Designing a minibinder for a Bacillus DUF192 domain-containing protein

The target is a DUF192 domain-containing protein from Bacillus.

Target sequence: MKLLNTANGIVVAERITNAHSFFSRLKGLMFTRAFPAGSALHIQPCRSIHTFFMNYAIDVVFVDSHFEVVAVLENMQPKRVSKVYSEAASAIELPAGTIERTGINPGMILTRIRRGGNDL

Starting binder: DEEDEEVINYSRLNPRAFALVTQAVVALMQGDFEEGRRLLEEAREEDPRFTERKMARIIEYFRSLQ

Folding the sequences together gives this model.
């Protein structure tokens, strides 16, 4: 699955991975030296993000159930905790700088699209 | 405190207070809310920069996981 900004047609991530279990949501923030280029992590449900165990900055996009952007956090540094975004249904973690590069702003709609040949 | 309401910064706590906050986060992840809260209160005593607001933000995060 790719992640697309429908407002401008720019590909936000070439690979978006889901984290639904409590352990998967928690583990996704630990033990990595860098966020893989072209990747995104979709954490669902999620209304708040922390970076206590991170060693690098990330970008965070909070979306509602329709994948409309509720809020963005650019270059969220380690040792931080966001507020709770009550309108968010989920969060998308991205490499730092992705929001600026792809023009993501509140009110825009993101979408997931197939990478091809995998229609299950 | 240099961050806005959206994101709270914990990087300026003294080393002992930050260690207590980190231990508290681990306890909260394990579901031991009594021990987690106790450690956060100890961090409050250790460093005045660990304000009630900074403590509350951590608790709010863990409650939002419900």
């Amino acid at each position: 699955m790719k992640l697309l900004n429908t407002a401008n047609g720019i590909v936000v991530a070439e690979r978006i991975t889901n984290a639904h279990s409590f352990f998967s949501r928690l583990k996704g923030l630990m033990f990595t030296r860098a966020f893989p280029a072209g990747s995104a992590l979709h954490i669902q449900p999620c209304r708040s993000i922390h970076t206590f165990f991170m060693n690098y900055a990330i970008d965070v996009v909070f979306v509602d159930s329709h994948f409309e952007v509720v809020a963005v956090l650019e270059n969220m540094q380690p040792k931080r905790v966001s507020k709770v975004y009550s309108e968010a249904a989920s969060a998308i973690e991205l490499p730092a700088g992705t929001i600026e590069r792809t023009g993501i702003n509140p009110g825009m709609i993101l979408t997931r699209i197939r990478r091809g040949g995998n229609d299950l | 405190d240099e961050e806005d309401e959206e994101v709270i910064n914990y990087s300026r706590l003294n080393p002992r207070a930050f260690a207590l906050v980190t231990q508290a986060v681990v306890a909260l992840m394990q579901g031991d809310f009594e021990e987690g809260r106790r450690l956060l209160e100890e961090a409050r005593e250790e460093d005045p920069r660990f304000t009630e607001r900074k403590m509350a933000r951590i608790i709010e995060y863990f409650r939002s996981l419900q």

All structures and outcomes here are computed rather than measured, with each effect drawn from comparing predicted interfaces.

1. Problem: How would binding shift if the binder took on V7F, Y10R, T22M and V26I? Solution: It would probably weaken sharply, so the starting binder remains the working design. The variant cannot be placed reliably. Originally, V7 on the binder's strand rests against target L73 and R80, and Y10 in the following loop touches target F52 and V81. Helix 1 residues T22 and, faintly, V26 meet target F53. Crowding or the lost aromatic ring could matter, but the four replacements cannot be separated.

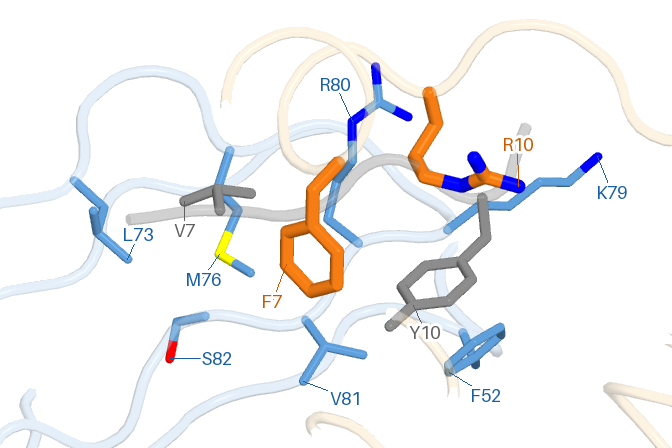
V7F and Y10R overlaid on the earlier pose near target F52, L73, R80 and V81, with old side chains gray, new ones orange and target residues blue. Here and below, any dashes link polar atoms that lie close in one sampled model; the text follows the consensus of the predictions, so the two can differ.

2. Problem: Does the R57L variant gain or lose affinity? Solution: It is predicted to lose a great deal, and is dropped. R57, in the binder's helix 3, lies along target V81, S82 and K83 and hydrogen-bonds to the V81 backbone. Leucine is shorter and its side chain cannot make that bond, which may be why no dependable complex emerges.

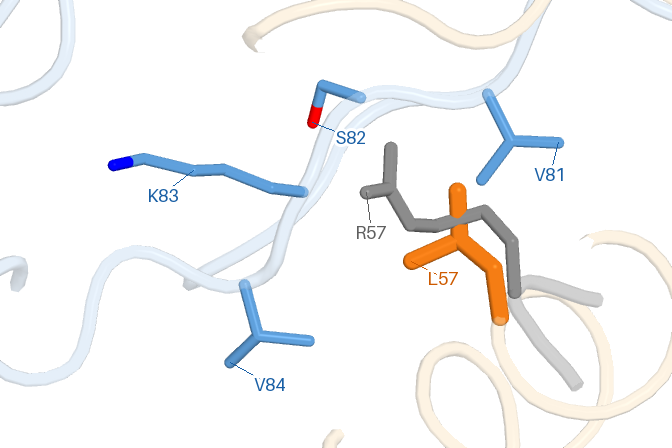
R57L beside target V81, S82 and K83.

3. Problem: What do N9D and T22S do to the strength of the complex? Solution: They strengthen it in the prediction, and both enter the working design. On the binder's strand, N9's hydrogen bond to target R80 becomes a salt bridge from D9, and binder Y10 also reaches R80. The smaller S22 only grazes target F53, which binder M29 no longer touches. The charge pair is a plausible cause, though neither replacement is tested alone.

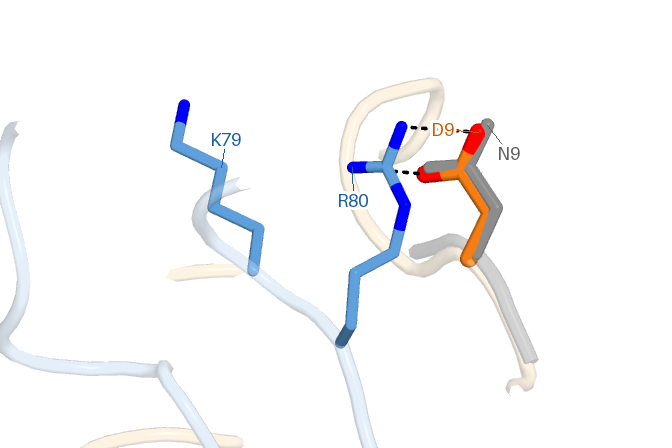
N9D with target K79 and R80.

4. Problem: True or false: D9S, F18M, R57D and I58P would cost the binder some binding. Solution: True, the predicted loss is large, and the variant is discarded. No trustworthy arrangement is found. The replacements remove D9's salt bridge to target R80 and R57's bond to target V81, and alter F18 and I58, which both touch target F52. Proline may also disrupt helix 3. Any of these could contribute.

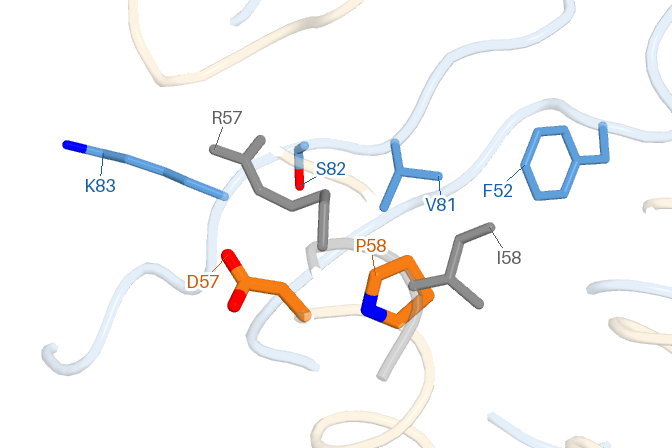
R57D and I58P overlaid on the earlier pose near target F52, V81, S82 and K83.

5. Problem: Is the D9Y variant worse at binding than the working design? Solution: Yes, it is predicted to be far worse, so D9 stays. Its position on the target becomes uncertain. Asparagine and aspartate both bond to target R80 from here, whereas a bulky, uncharged tyrosine gives up the salt bridge and may fit poorly.

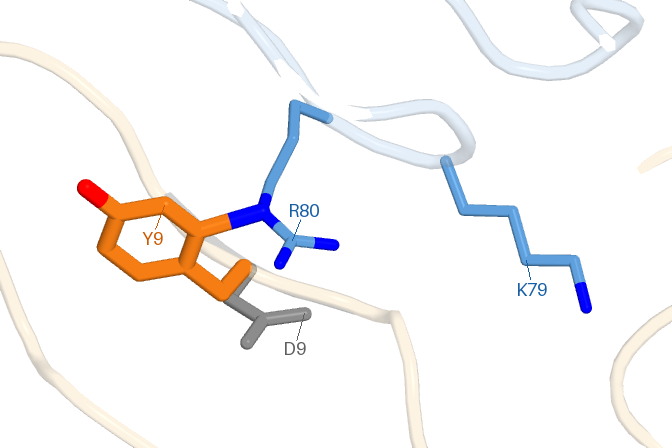
D9Y next to target K79 and R80.

6. Problem: With E6L and S64D, would the binder hold the target more firmly? Solution: No, much less firmly in the model, and neither is kept. Like E6, L6 in the binder's opening loop touches target K83 and pairs with its backbone. D64 in helix 3 keeps serine's contact with target V84 and adds a salt bridge to target R47, while binder Y61 gains a hydrogen bond to target R25. These contacts do not explain the decline.

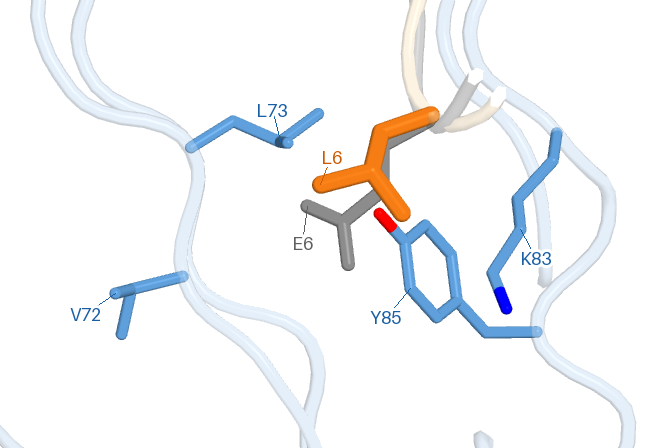
E6L among target V72, L73, K83 and Y85.

7. Problem: How would binding respond to E6V, V7M, Y10A and Y61M? Solution: It would likely weaken greatly, so the working design stands. The model cannot settle on a binding mode. E6 and V7 ordinarily meet target K83 and L73, respectively. Binder Y10 spans target F52 and K79 through V81, and Y61 in helix 3 covers target S48, I49, H50 and V81. Losing two broad rings is a possible cause, but no replacement is isolated.

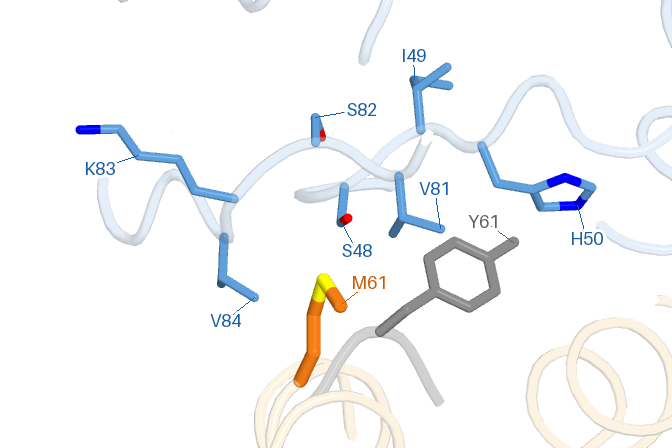
Y61M near target S48, I49, H50 and V81.

8. Problem: Does the M29E variant gain or lose affinity? Solution: It gains predicted affinity and becomes the working design. M29 in helix 1 only brushes target F22. E29 sits against that ring and hydrogen-bonds to target H50, while binder Q30 picks up target F23. Glutamate probably suits this spot because its carbon stem can meet a ring while its tip accepts a hydrogen bond.

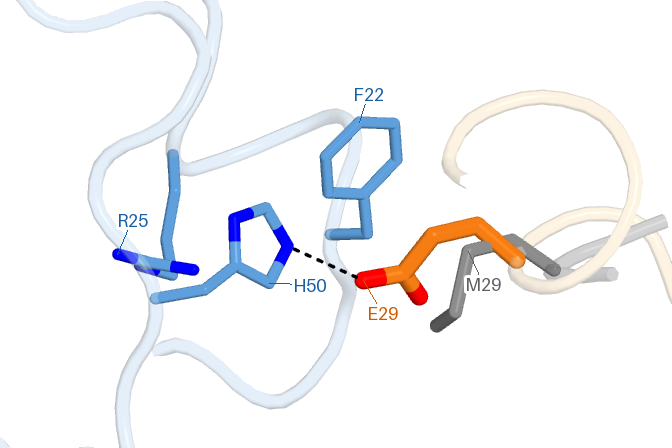
M29E with target F22, R25 and H50.

9. Problem: What does E5N do to the strength of the complex? Solution: Nothing notable is predicted, and E5 stays. Either residue in this binder loop only skims target K83, so the charge here seems to matter little.

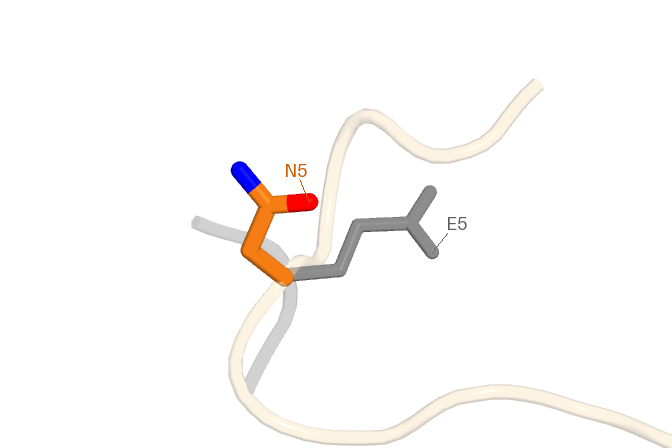
E5N, with no target residue close enough to be drawn.

10. Problem: True or false: E5A, V25E, E29H and S64D would cost the binder some binding. Solution: True, much of the modelled binding is lost, and the variant is set aside. It has no reliable placement. E5 is peripheral, but V25 in helix 1 lies against target F52 and F53, E29 bonds to target H50, and S64 meets target R47 and V84. Burying a charge against two phenylalanines is probably costly, though the other replacements may share the blame.

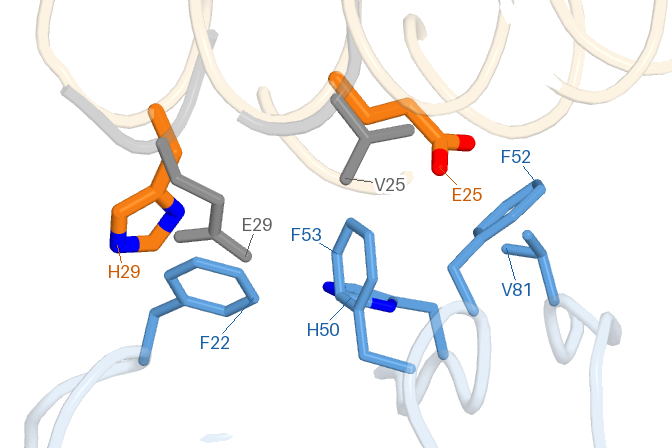
V25E and E29H overlaid on the earlier pose near target F22, H50, F52 and F53.

11. Problem: Is the variant with S11Y and Y61K worse at binding than the working design? Solution: Yes, far worse by prediction, and it is not adopted. The complex is too uncertain to read new contacts from. Binder loop residue S11 had touched target K79, and Y61 had covered target S48 through H50. Lysine may be a poor substitute for that flat ring, or tyrosine too large at position 11.

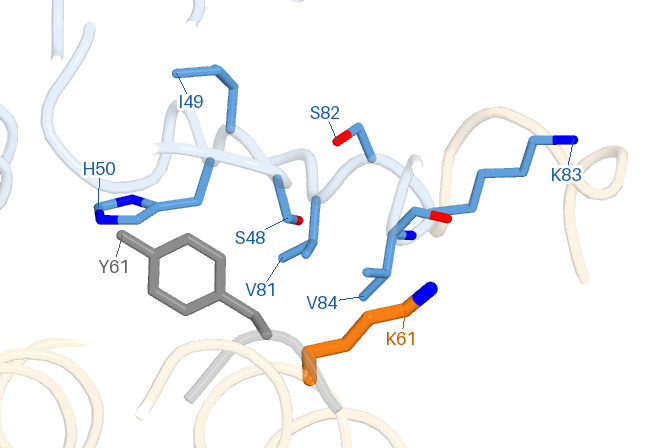
Y61K near target S48, I49 and H50.

12. Problem: With F18N, would the binder hold the target more firmly? Solution: No, it is expected to hold about as firmly, and F18 stays. This helix 1 ring contacts target F52 and K79, while asparagine makes only a glancing contact with K79. The ring appears dispensable, perhaps because binder Y10, V21 and V25 also meet F52 in the working design.

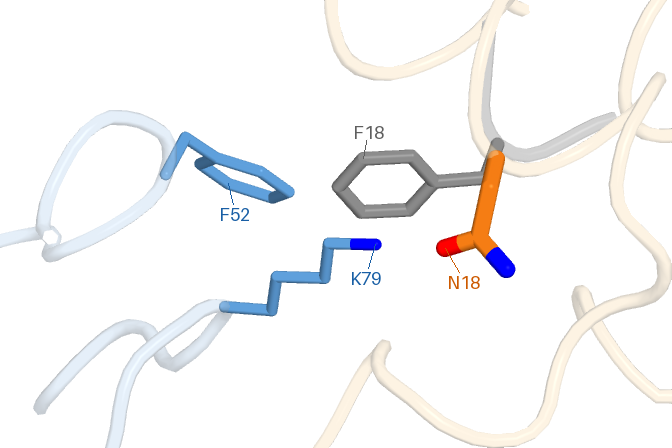
F18N beside target F52 and K79.

13. Problem: How would binding shift with E5N and V25I? Solution: It would probably not shift, so neither is carried forward. N5 remains marginal near target K83. I25 meets target F52 and F53 just as valine does, while binder I58 loses touch with F52. Either branched hydrophobic residue seems to serve at position 25.

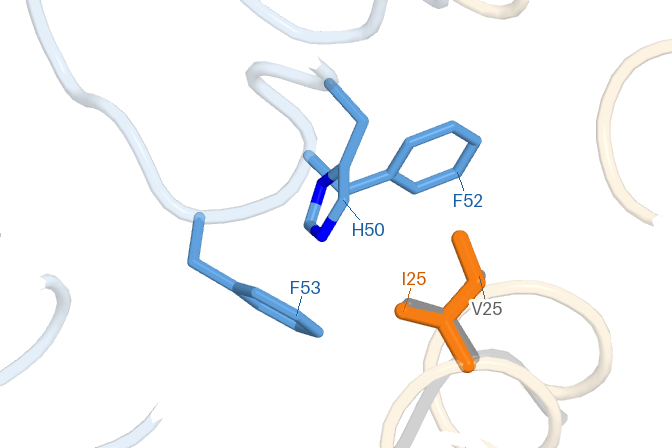
V25I with target H50, F52 and F53.

14. Problem: Does the F18Y variant gain or lose affinity? Solution: Neither; predicted affinity is about the same, and F18 is retained. Tyrosine keeps the contacts with target F52 and K79 and adds a hydrogen bond to the F52 backbone. That bond may merely repay the cost of shedding water from the hydroxyl.

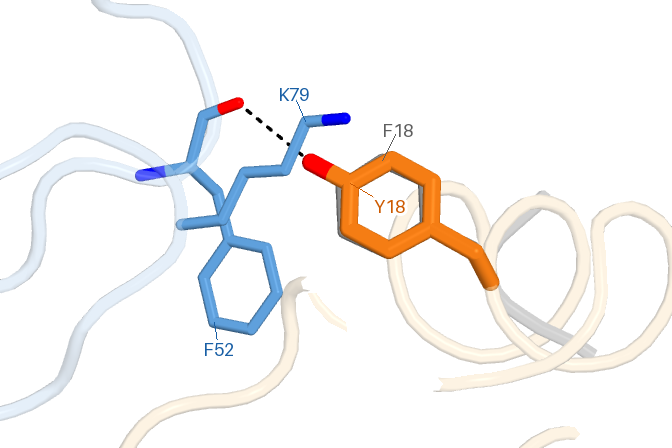
Target F52 and K79 around F18Y.

15. Problem: What do S22V, E29D, Q30M and R57N do to the strength of the complex? Solution: They greatly weaken the modelled complex and are dropped. V22 improves on serine's faint contact with target F53. D29 trades target F22 and H50 for a salt bridge to target R25, and M30 lets go of target F23. N57 loses arginine's backbone bond and hardly reaches target V81, while binder Y10 loses side contact with target K79. The result fits the earlier sensitivity at position 57, without isolating it.

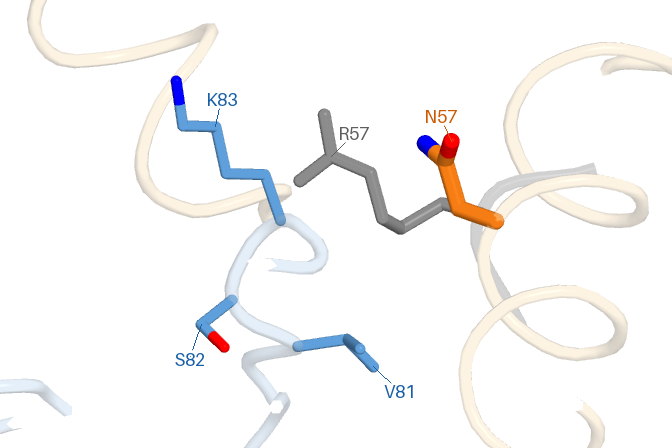
R57N beside target V81, S82 and K83.

16. Problem: True or false: V25I, R53A, S64A and L65N would cost the binder some binding. Solution: False; predicted binding improves, and all four join the working design. I25 keeps valine's contacts with target F52 and F53, and binder position 53 has no lasting target contact either way. A64 still touches target V84 but lacks the bond to target R47 seen with S64. Unlike L65, which had no stable partner, N65 near the end of helix 3 hydrogen-bonds to the backbone of target R47 and S48. Binder Y61 gains target V81, while E29 loses its bond to target H50 and I58 loses target F52. N65 is a plausible contributor, but is never tested alone.

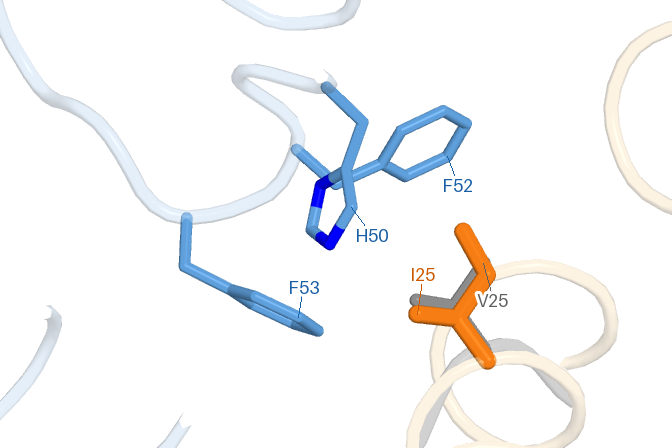
V25I against target H50, F52 and F53.

The best design is variant 16, which carries N9D, T22S, V25I, M29E, R53A, S64A and L65N. Its interface is confidently modelled, and it is predicted to bind far better than the starting binder.

Final sequence: DEEDEEVIDYSRLNPRAFALVSQAIVALEQGDFEEGRRLLEEAREEDPRFTEAKMARIIEYFRANQ

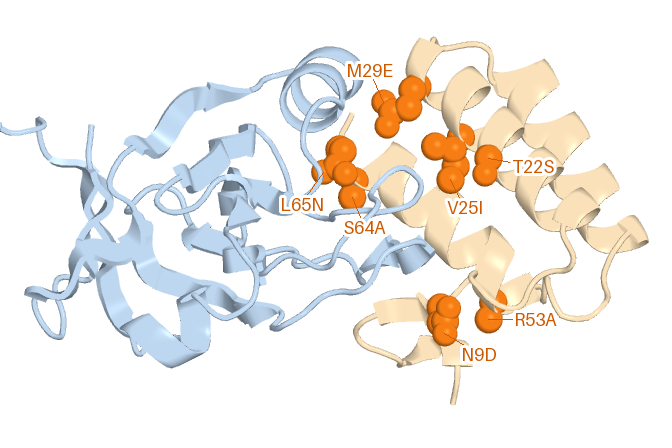
The whole final complex, with the target pale blue, the binder pale orange and side chains that differ from the start as orange spheres.

The predictions favor a binder whose residues 6, 8 and 10 pair backbone to backbone with target K83, V81 and K79. Alongside that pairing, they favor aspartate at binder position 9, facing target R80, and arginine at 57, reaching the backbone of target V81. Tyrosine at 9 and leucine at 57 are each very damaging on their own.

Target F52 and F53 appear to want hydrophobic cover, with valine or isoleucine at binder position 25. Glutamate beats methionine at 29, next to target F22. The binder's Y10 and Y61 make broad contacts and seem worth keeping, and a small residue at 64 with asparagine at 65 suits the target loop around R47 and S48, although all of that evidence comes from combined replacements. Binder positions 5 and 18 tolerate the single changes tried.

The predictions argue against shortening R57 and, less directly, against acidic residues at binder positions 25 and 64. An added bond is not enough to justify a replacement, since several variants gain one with no improvement in predicted binding.